The target is the UPF0125 protein CRENPOLYSF2_500003 from Pseudomonadota: MITVEVVYAKPQQQALVTLQLPIGISAEQAIQASGLLSDFPEIDLTQTKIGIFGSVCDLGHILKQGDRVEIYRPLILDPKAARLQRAKK

The starting antibody Fv, numbered sequentially along each chain: VH: EVQLVQSGAEVKKPGESLKISCKGSGYTSTNPRIGWVRQMPGKGLEWMGIIYLDDSVTRYSPSFQGQVTISADKSISTAYLQWSSLKASDTAMYYCARRVIDQGKGKLSSYWGQGTLVTVSS VL: QSVLTQPPSVSGAPGQRVTISCTGSSSNSADLNVNHWYQQLPGTAPKLLIYGFSNRPSGVPDRFSGSKSGTSASLAITGLQSEDEADYYCQSFDNSKNAVVFGGGTKLTVL

The two are predicted to dock like this:
């Protein structure tokens, strides 16, 4: 078992979930296990960058003890385009 | 302590409108995210959608998109679930729920309203 | 459609171990990952029992445990007690639909 953190920073607050997960877990699996995708509907992993301690990484990155997965805010330059993207789903 | 209190049971006829409420209390520093869950008599749980109270951003399950309206009034920490024209098949228990992250420890807790029974019959 | 399959019922005697399985649909399986469990006691609202595959909220006894293998998950209850008689729901998130999905539920009967 490893202990990892998953973080999503909003403008007004940071959402952080601490998880105990099996060795060999990926960043994507940790994000899904955190429940943050259901809690923050603006997160779309096909469009959102993630990182470990400030460095961008792939969703398939294998985590190790003490890692913090950071879900970066979506860069939305056109709110209509973002709403259309979510509506297609 | 966080608490969700729902409006009382409703008995309605097909075609009538209805708006039920879910009021948060027991204050937190974080604006709540409120989800709505349907449970038809003798059946399982169905996620209907979620709303952020601070900016009213909503997401609906595809099964409920266009069938109900989820809204909120953040000034009174209240979320709403609304039908413009009820059907007999809307007869169910309706729960509101939220998850709370303990930022000091990063643990999740859940809080659920007591449920609002809606009965739609001729 | 995204489907989480659970057995309709399981049973066990006091003190025994029972497991409840939950399996995601393979048709869009990359987006569906079972990660939460809810308990619904008779006549009450559901409560979160397990989150993030195997994590317990405060106040949930350690005789409840969760595990994952691929798109399948299992809830284990050891030292079965009469108050464990309830409906149990697994829950996942369907990333392609950006929606929460519940399993059909499992009724646990304590004999």

All structures and effects described here are computed predictions, and real binding may differ.

The first candidate, heavy-chain G106E with light-chain G52N, ranks lower than the starting sequence. Heavy-chain Gly106 in CDR-H3 forms a backbone-to-backbone hydrogen bond with target Thr18, and light-chain Gly52 in CDR-L2 grazes target Leu19, Leu21 and Ala33. The variant cannot be placed reliably on the target, perhaps because one or both sites lack room for a side chain.

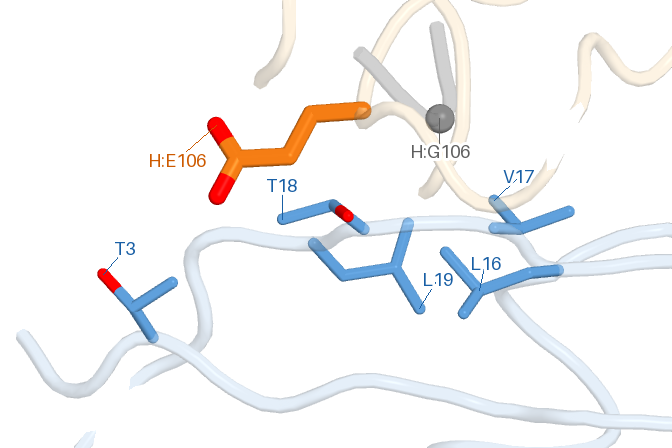
Heavy-chain G106E is overlaid on the parent pose near target Val17, Thr18 and Leu19, with the old residue gray, the new one orange and the target blue. Dashes in these pictures mark polar contacts in a single prediction; only those that persist from model to model count as bonds in the text.

Light-chain N35Y/G52Y is predicted to diminish binding. Asn35 in CDR-L1 hydrogen-bonds to the backbone of target Gln32 and rests against target Ala33, which Gly52 also borders. Two aromatic rings may crowd this patch, although the resulting complex is too uncertain to show it.

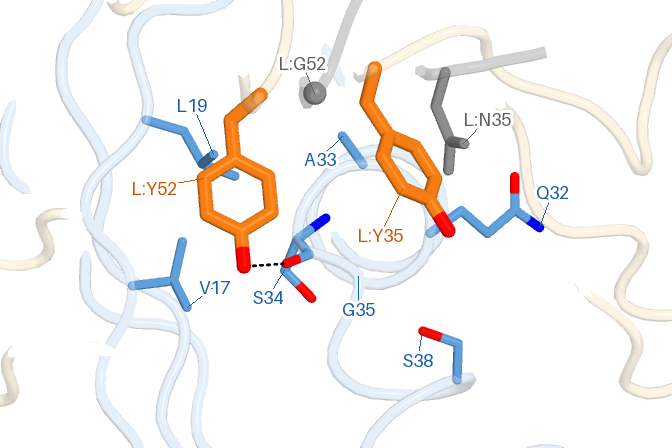
Light-chain N35Y/G52Y is shown with target Leu19, Gln32 and Ala33.

With heavy-chain R99L, predicted binding is weaker. Arg99 in CDR-H3 hydrogen-bonds to target Ser38, which a leucine side chain cannot do, and the variant has no well-defined binding mode. This lone replacement suggests that the site suits a long, polar, positively charged residue.

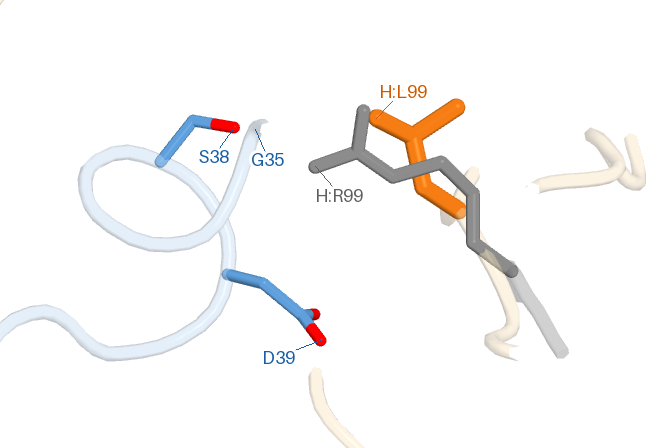
Heavy-chain R99L appears with target Gly35, Ser38 and Asp39.

Heavy-chain L108V with light-chain N33L ranks far higher and becomes the parent sequence. In CDR-H3, Leu108 only brushes target Val17 and Ser34, whereas valine sits against Val17. Heavy-chain Arg99 also gains a hydrogen bond to the backbone of target Ser34 and contacts with Gly35 and Asp39, so the smaller neighbor may let it settle. In CDR-L1, Asn33 lightly touches target Gln29 and Gln32, while leucine makes no lasting contact. The new contacts point toward the valine, but neither replacement is tested alone.

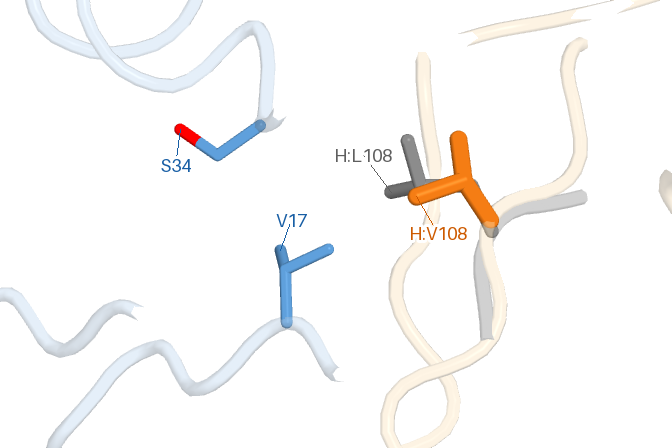
Heavy-chain L108V is drawn beside target Val17 and Ser34.

Pairing heavy-chain R99N with light-chain G52I puts the candidate far behind in the prediction. In the parent sequence, Arg99 now engages target Ser34 and Gly35 and forms a salt bridge with Asp39. Asparagine has neither its reach nor its charge, and isoleucine adds bulk beside target Gln20, Leu21 and Ala33. Either could explain why no dependable complex emerges.

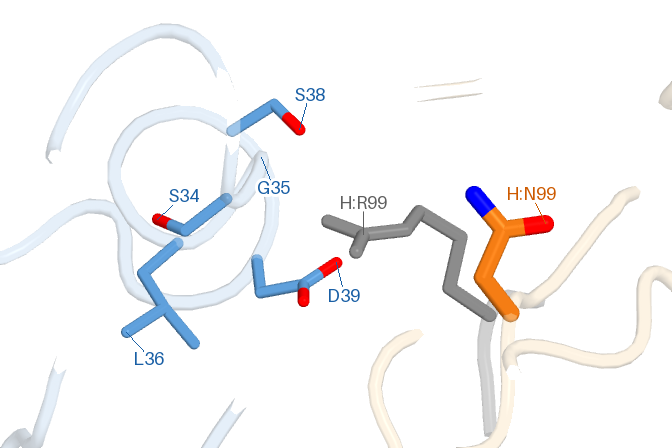
Heavy-chain R99N is overlaid on the parent pose near target Ser34, Gly35 and Asp39.

Heavy-chain Y52G with light-chain V34N ranks about level with the parent sequence and is not kept. Glycine in CDR-H2 gives up the tyrosine's contacts with target Phe40 and Pro41 and its hydrogen bond to Glu42. In CDR-L1, valine meets target Gln29, Gln32 and Ala33, but asparagine retains only Gln32. Other heavy-chain residues may compensate: Asp54 gains a salt bridge with target Lys10 and Val57 reaches target Pro41, although Asp55 nears the like-charged target Glu42.

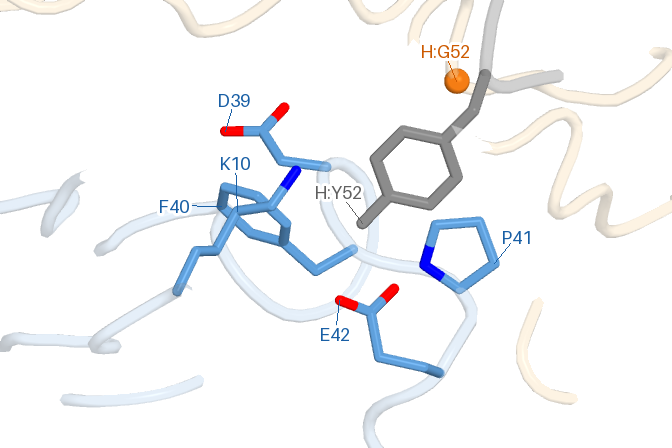
Heavy-chain Y52G is shown with target Lys10, Phe40, Pro41 and Glu42.

Heavy-chain Y52F/R99W is predicted to bind much more weakly. Phenylalanine lacks the hydroxyl for the hydrogen bond to target Glu42, and tryptophan puts a rigid, neutral ring where arginine pairs with target Asp39. No trustworthy pose results. Since the previous candidate tolerates losing Tyr52, the arginine replacement is the likelier cause.

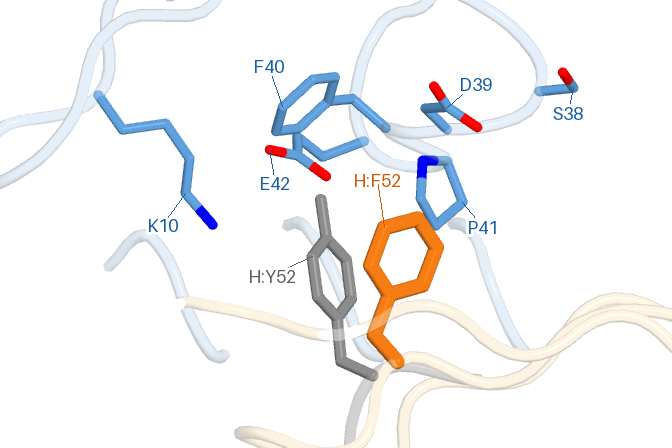
Heavy-chain Y52F appears with target Phe40, Pro41 and Glu42.

Heavy-chain T30R/V108K ranks far lower. In CDR-H1, Thr30 skims target Gln12 and Gln13, and arginine there makes a backbone hydrogen bond with Gln13. Lys108 keeps the contact with target Val17, hydrogen-bonds to the Ser34 backbone and forms a salt bridge with Asp39. Meanwhile, heavy-chain Arg99 loses its bond to target Ser34 and its packing against Gly35 and Asp39. The lysine appears to compete for the arginine's site, so its new bonds may come at the cost of better ones.

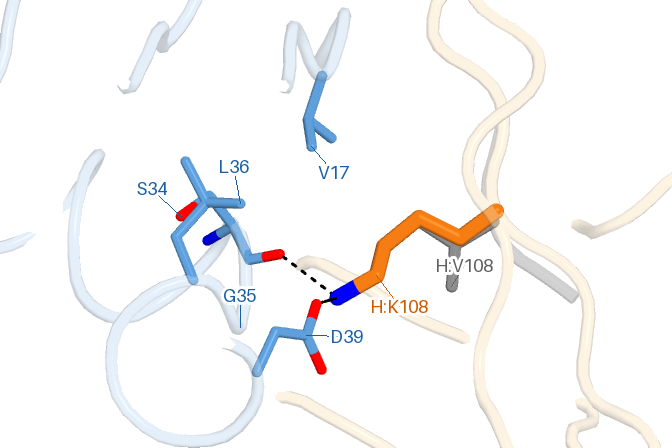
Heavy-chain V108K is drawn with target Val17, Ser34 and Asp39.

Predicted binding is much weaker for heavy-chain I50G/R99T. Both Ile50 in CDR-H2 and Arg99 lie against target Asp39. Glycine and threonine probably leave that residue poorly covered and without its charged partner, but the variant's placement is too uncertain to confirm this.

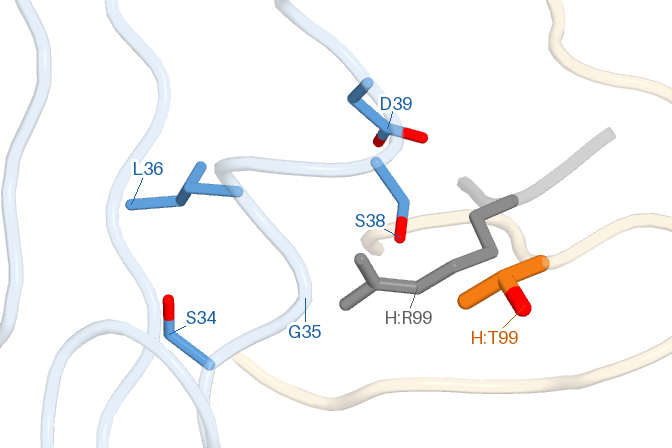
Heavy-chain R99T is shown with target Ser34, Gly35 and Asp39.

Heavy-chain K105T with light-chain N95L is predicted to boost binding, and both pass into the parent sequence. In CDR-H3, the lysine's glancing contact with target Thr18 becomes a backbone hydrogen bond with threonine. In CDR-L3, the asparagine's hydrogen bond to target Glu28 gives way to leucine resting against Gln32. Either gain could be responsible, and the improvement comes even though heavy-chain Arg59 approaches the like-charged target Arg86.

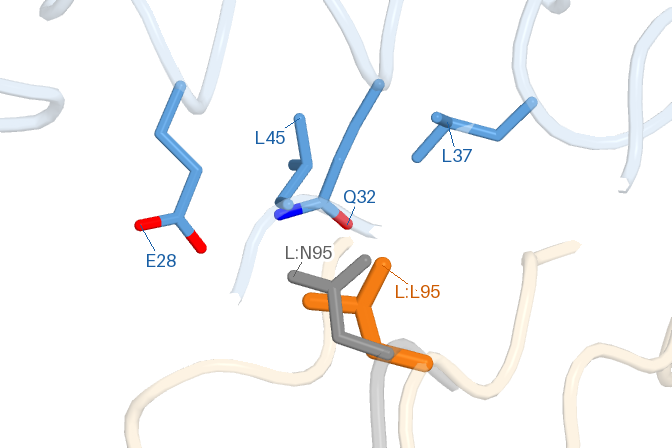
Light-chain N95L appears with target Glu28, Gln32, Leu37 and Leu45.

Heavy-chain R59I/I101L comes out behind in the prediction. Isoleucine at position 59 in CDR-H2 keeps the contact with target Pro41, adds Ala87 and removes the positive charge near Arg86. Leucine at position 101 in CDR-H3 adds target Ala15 to the existing Val17 contact, and light-chain Asn35 gains a hydrogen bond to the target Gln32 backbone. These seemingly favorable changes do not explain the result.

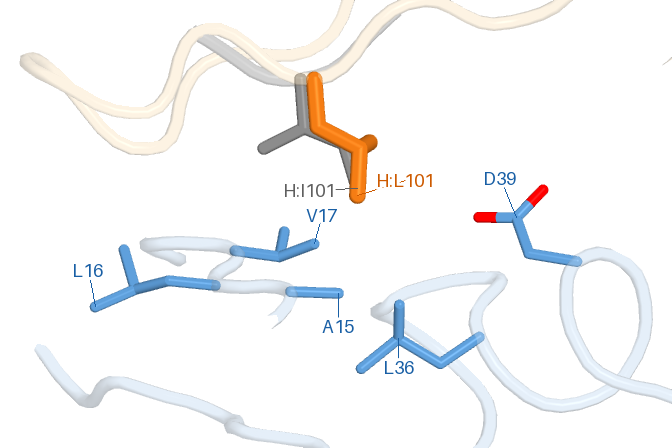
Heavy-chain I101L is drawn with target Ala15, Leu16 and Val17.

Light-chain D31S/N35D, both in CDR-L1, is predicted to bind more weakly. Position 31 only grazes target Gln32 with either residue. Asp35 lies against target Ala33, where Asn35 has only faint contact with Gln32 and Ala33. Elsewhere, heavy-chain Arg33 loses its hydrogen bond to the target Asp39 backbone, which may contribute to the decline.

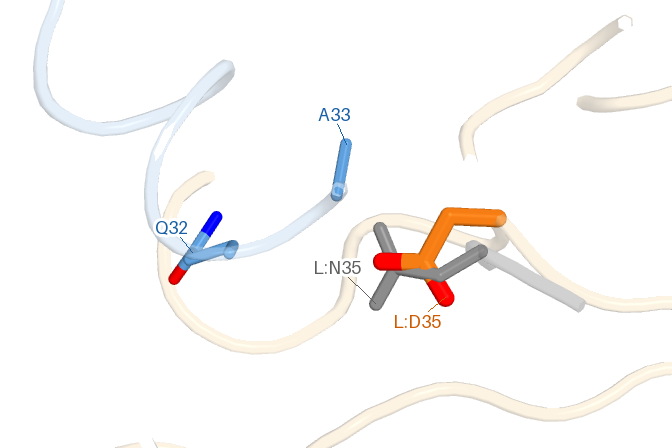
Light-chain N35D is shown beside target Gln32 and Ala33.

Heavy-chain T58M ranks higher and is carried forward. This CDR-H2 position stays peripheral, with threonine just reaching target Ala87 and methionine just reaching Pro41, so the benefit is probably indirect. Heavy-chain Ile50 gains contact with target Asp39 and Pro41, heavy-chain Tyr52 meets target Glu42, and heavy-chain Arg59 is no longer close to target Arg86. These shifts apparently outweigh the packing lost by heavy-chain Arg33 against target Asp39 and by heavy-chain Val57 against target Arg83.

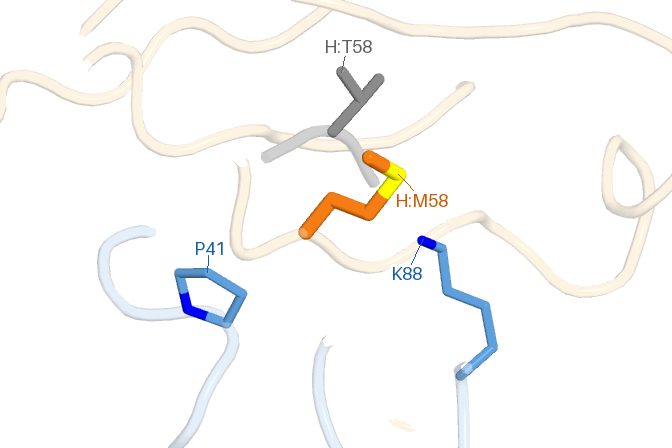
Heavy-chain T58M appears with target Pro41 and Lys88.

Light-chain N98K leaves predicted binding essentially unchanged, and the parent sequence stands. Asn98 in CDR-L3 already touches and hydrogen-bonds to target Asp44. Lysine exchanges that bond for a salt bridge, whose benefit may be offset by the cost of desolvating and ordering a flexible, charged side chain.

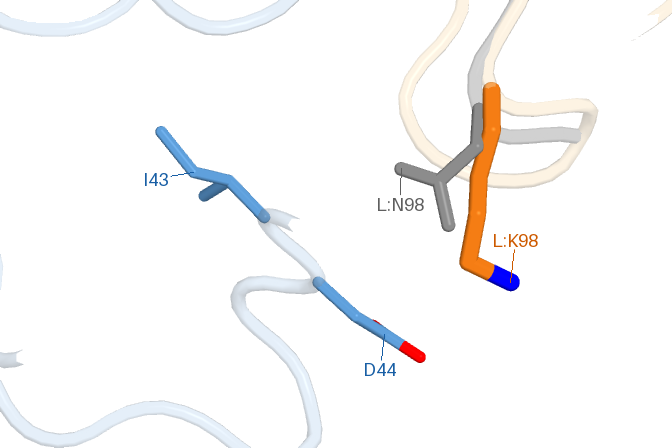
Light-chain N98K is drawn with target Ile43 and Asp44.

Heavy-chain I101M with light-chain H36L ranks lower. Methionine meets target Phe40 instead of the Ala15 and Val17 covered by isoleucine. In CDR-L1, histidine hydrogen-bonds to the target Gln32 backbone and touches Ala33, while leucine holds no consistent contact. Light-chain Asn35 takes over both interactions, but light-chain Asn98 loses its hydrogen bond to target Asp44. Either replacement could account for the drop.

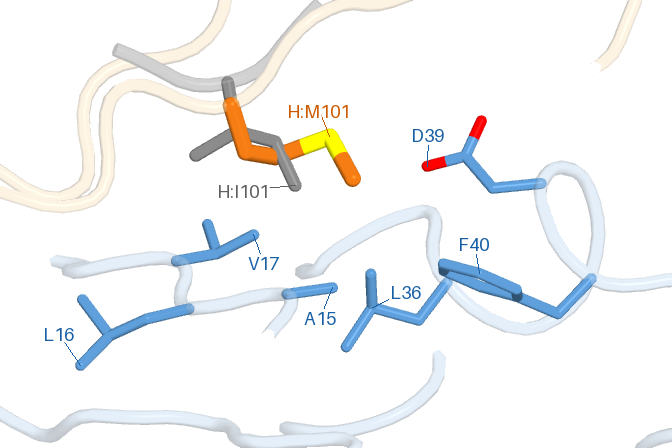
Heavy-chain I101M is shown with target Ala15, Val17 and Phe40.

The best design overall carries heavy-chain T58M/K105T/L108V and light-chain N33L/N95L. It ranks far higher than the starting sequence, and its interface is predicted with confidence.

Its sequence: VH: EVQLVQSGAEVKKPGESLKISCKGSGYTSTNPRIGWVRQMPGKGLEWMGIIYLDDSVMRYSPSFQGQVTISADKSISTAYLQWSSLKASDTAMYYCARRVIDQGTGKVSSYWGQGTLVTVSS VL: QSVLTQPPSVSGAPGQRVTISCTGSSSNSADLLVNHWYQQLPGTAPKLLIYGFSNRPSGVPDRFSGSKSGTSASLAITGLQSEDEADYYCQSFDLSKNAVVFGGGTKLTVL

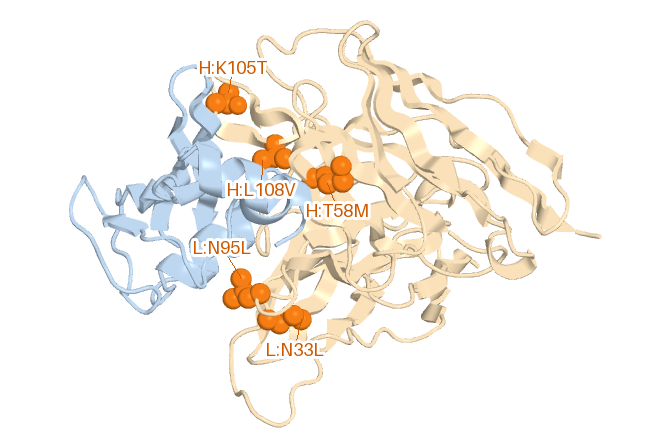
The final complex shows the target in pale blue and the antibody in pale orange, with side chains that differ from the start as orange spheres.

Against this target, the predictions most clearly favor arginine at heavy-chain position 99, where it reaches both the backbone of target Ser34 and the charge of Asp39. Along the target strand from Ala15 to Thr18, they favor branched hydrophobic residues at heavy-chain Ile101 and Val108, with Gly106 pairing backbone to backbone and threonine beside it at 105. Heavy-chain Arg33, Ile50, Tyr52 and Arg59 supply hydrogen bonds and packing around target Asp39 to Glu42, apparently helped by Met58, although Tyr52 is dispensable in one combination.

In the favored light chain, Tyr51, Phe53 and Phe93 lay aromatic rings against target Leu19, Leu21 and Leu37, respectively. Nonpolar light-chain Leu32, Val34 and Leu95 cover the target helix from Glu28 to Ala33. Polar light-chain His36, Asn55 and Asn98 hydrogen-bond to target Gln32, Gln20 and Asp44, in that order.

The predictions argue against replacing heavy-chain Arg99. On the less certain evidence of paired replacements, they also disfavor a competing positive charge at heavy-chain 108, larger residues at heavy-chain Gly106 or light-chain Gly52, and the changes tried at heavy-chain Ile101 and light-chain Asn35 and His36. An added contact or salt bridge does not by itself make predicted binding stronger, particularly when it displaces an existing one.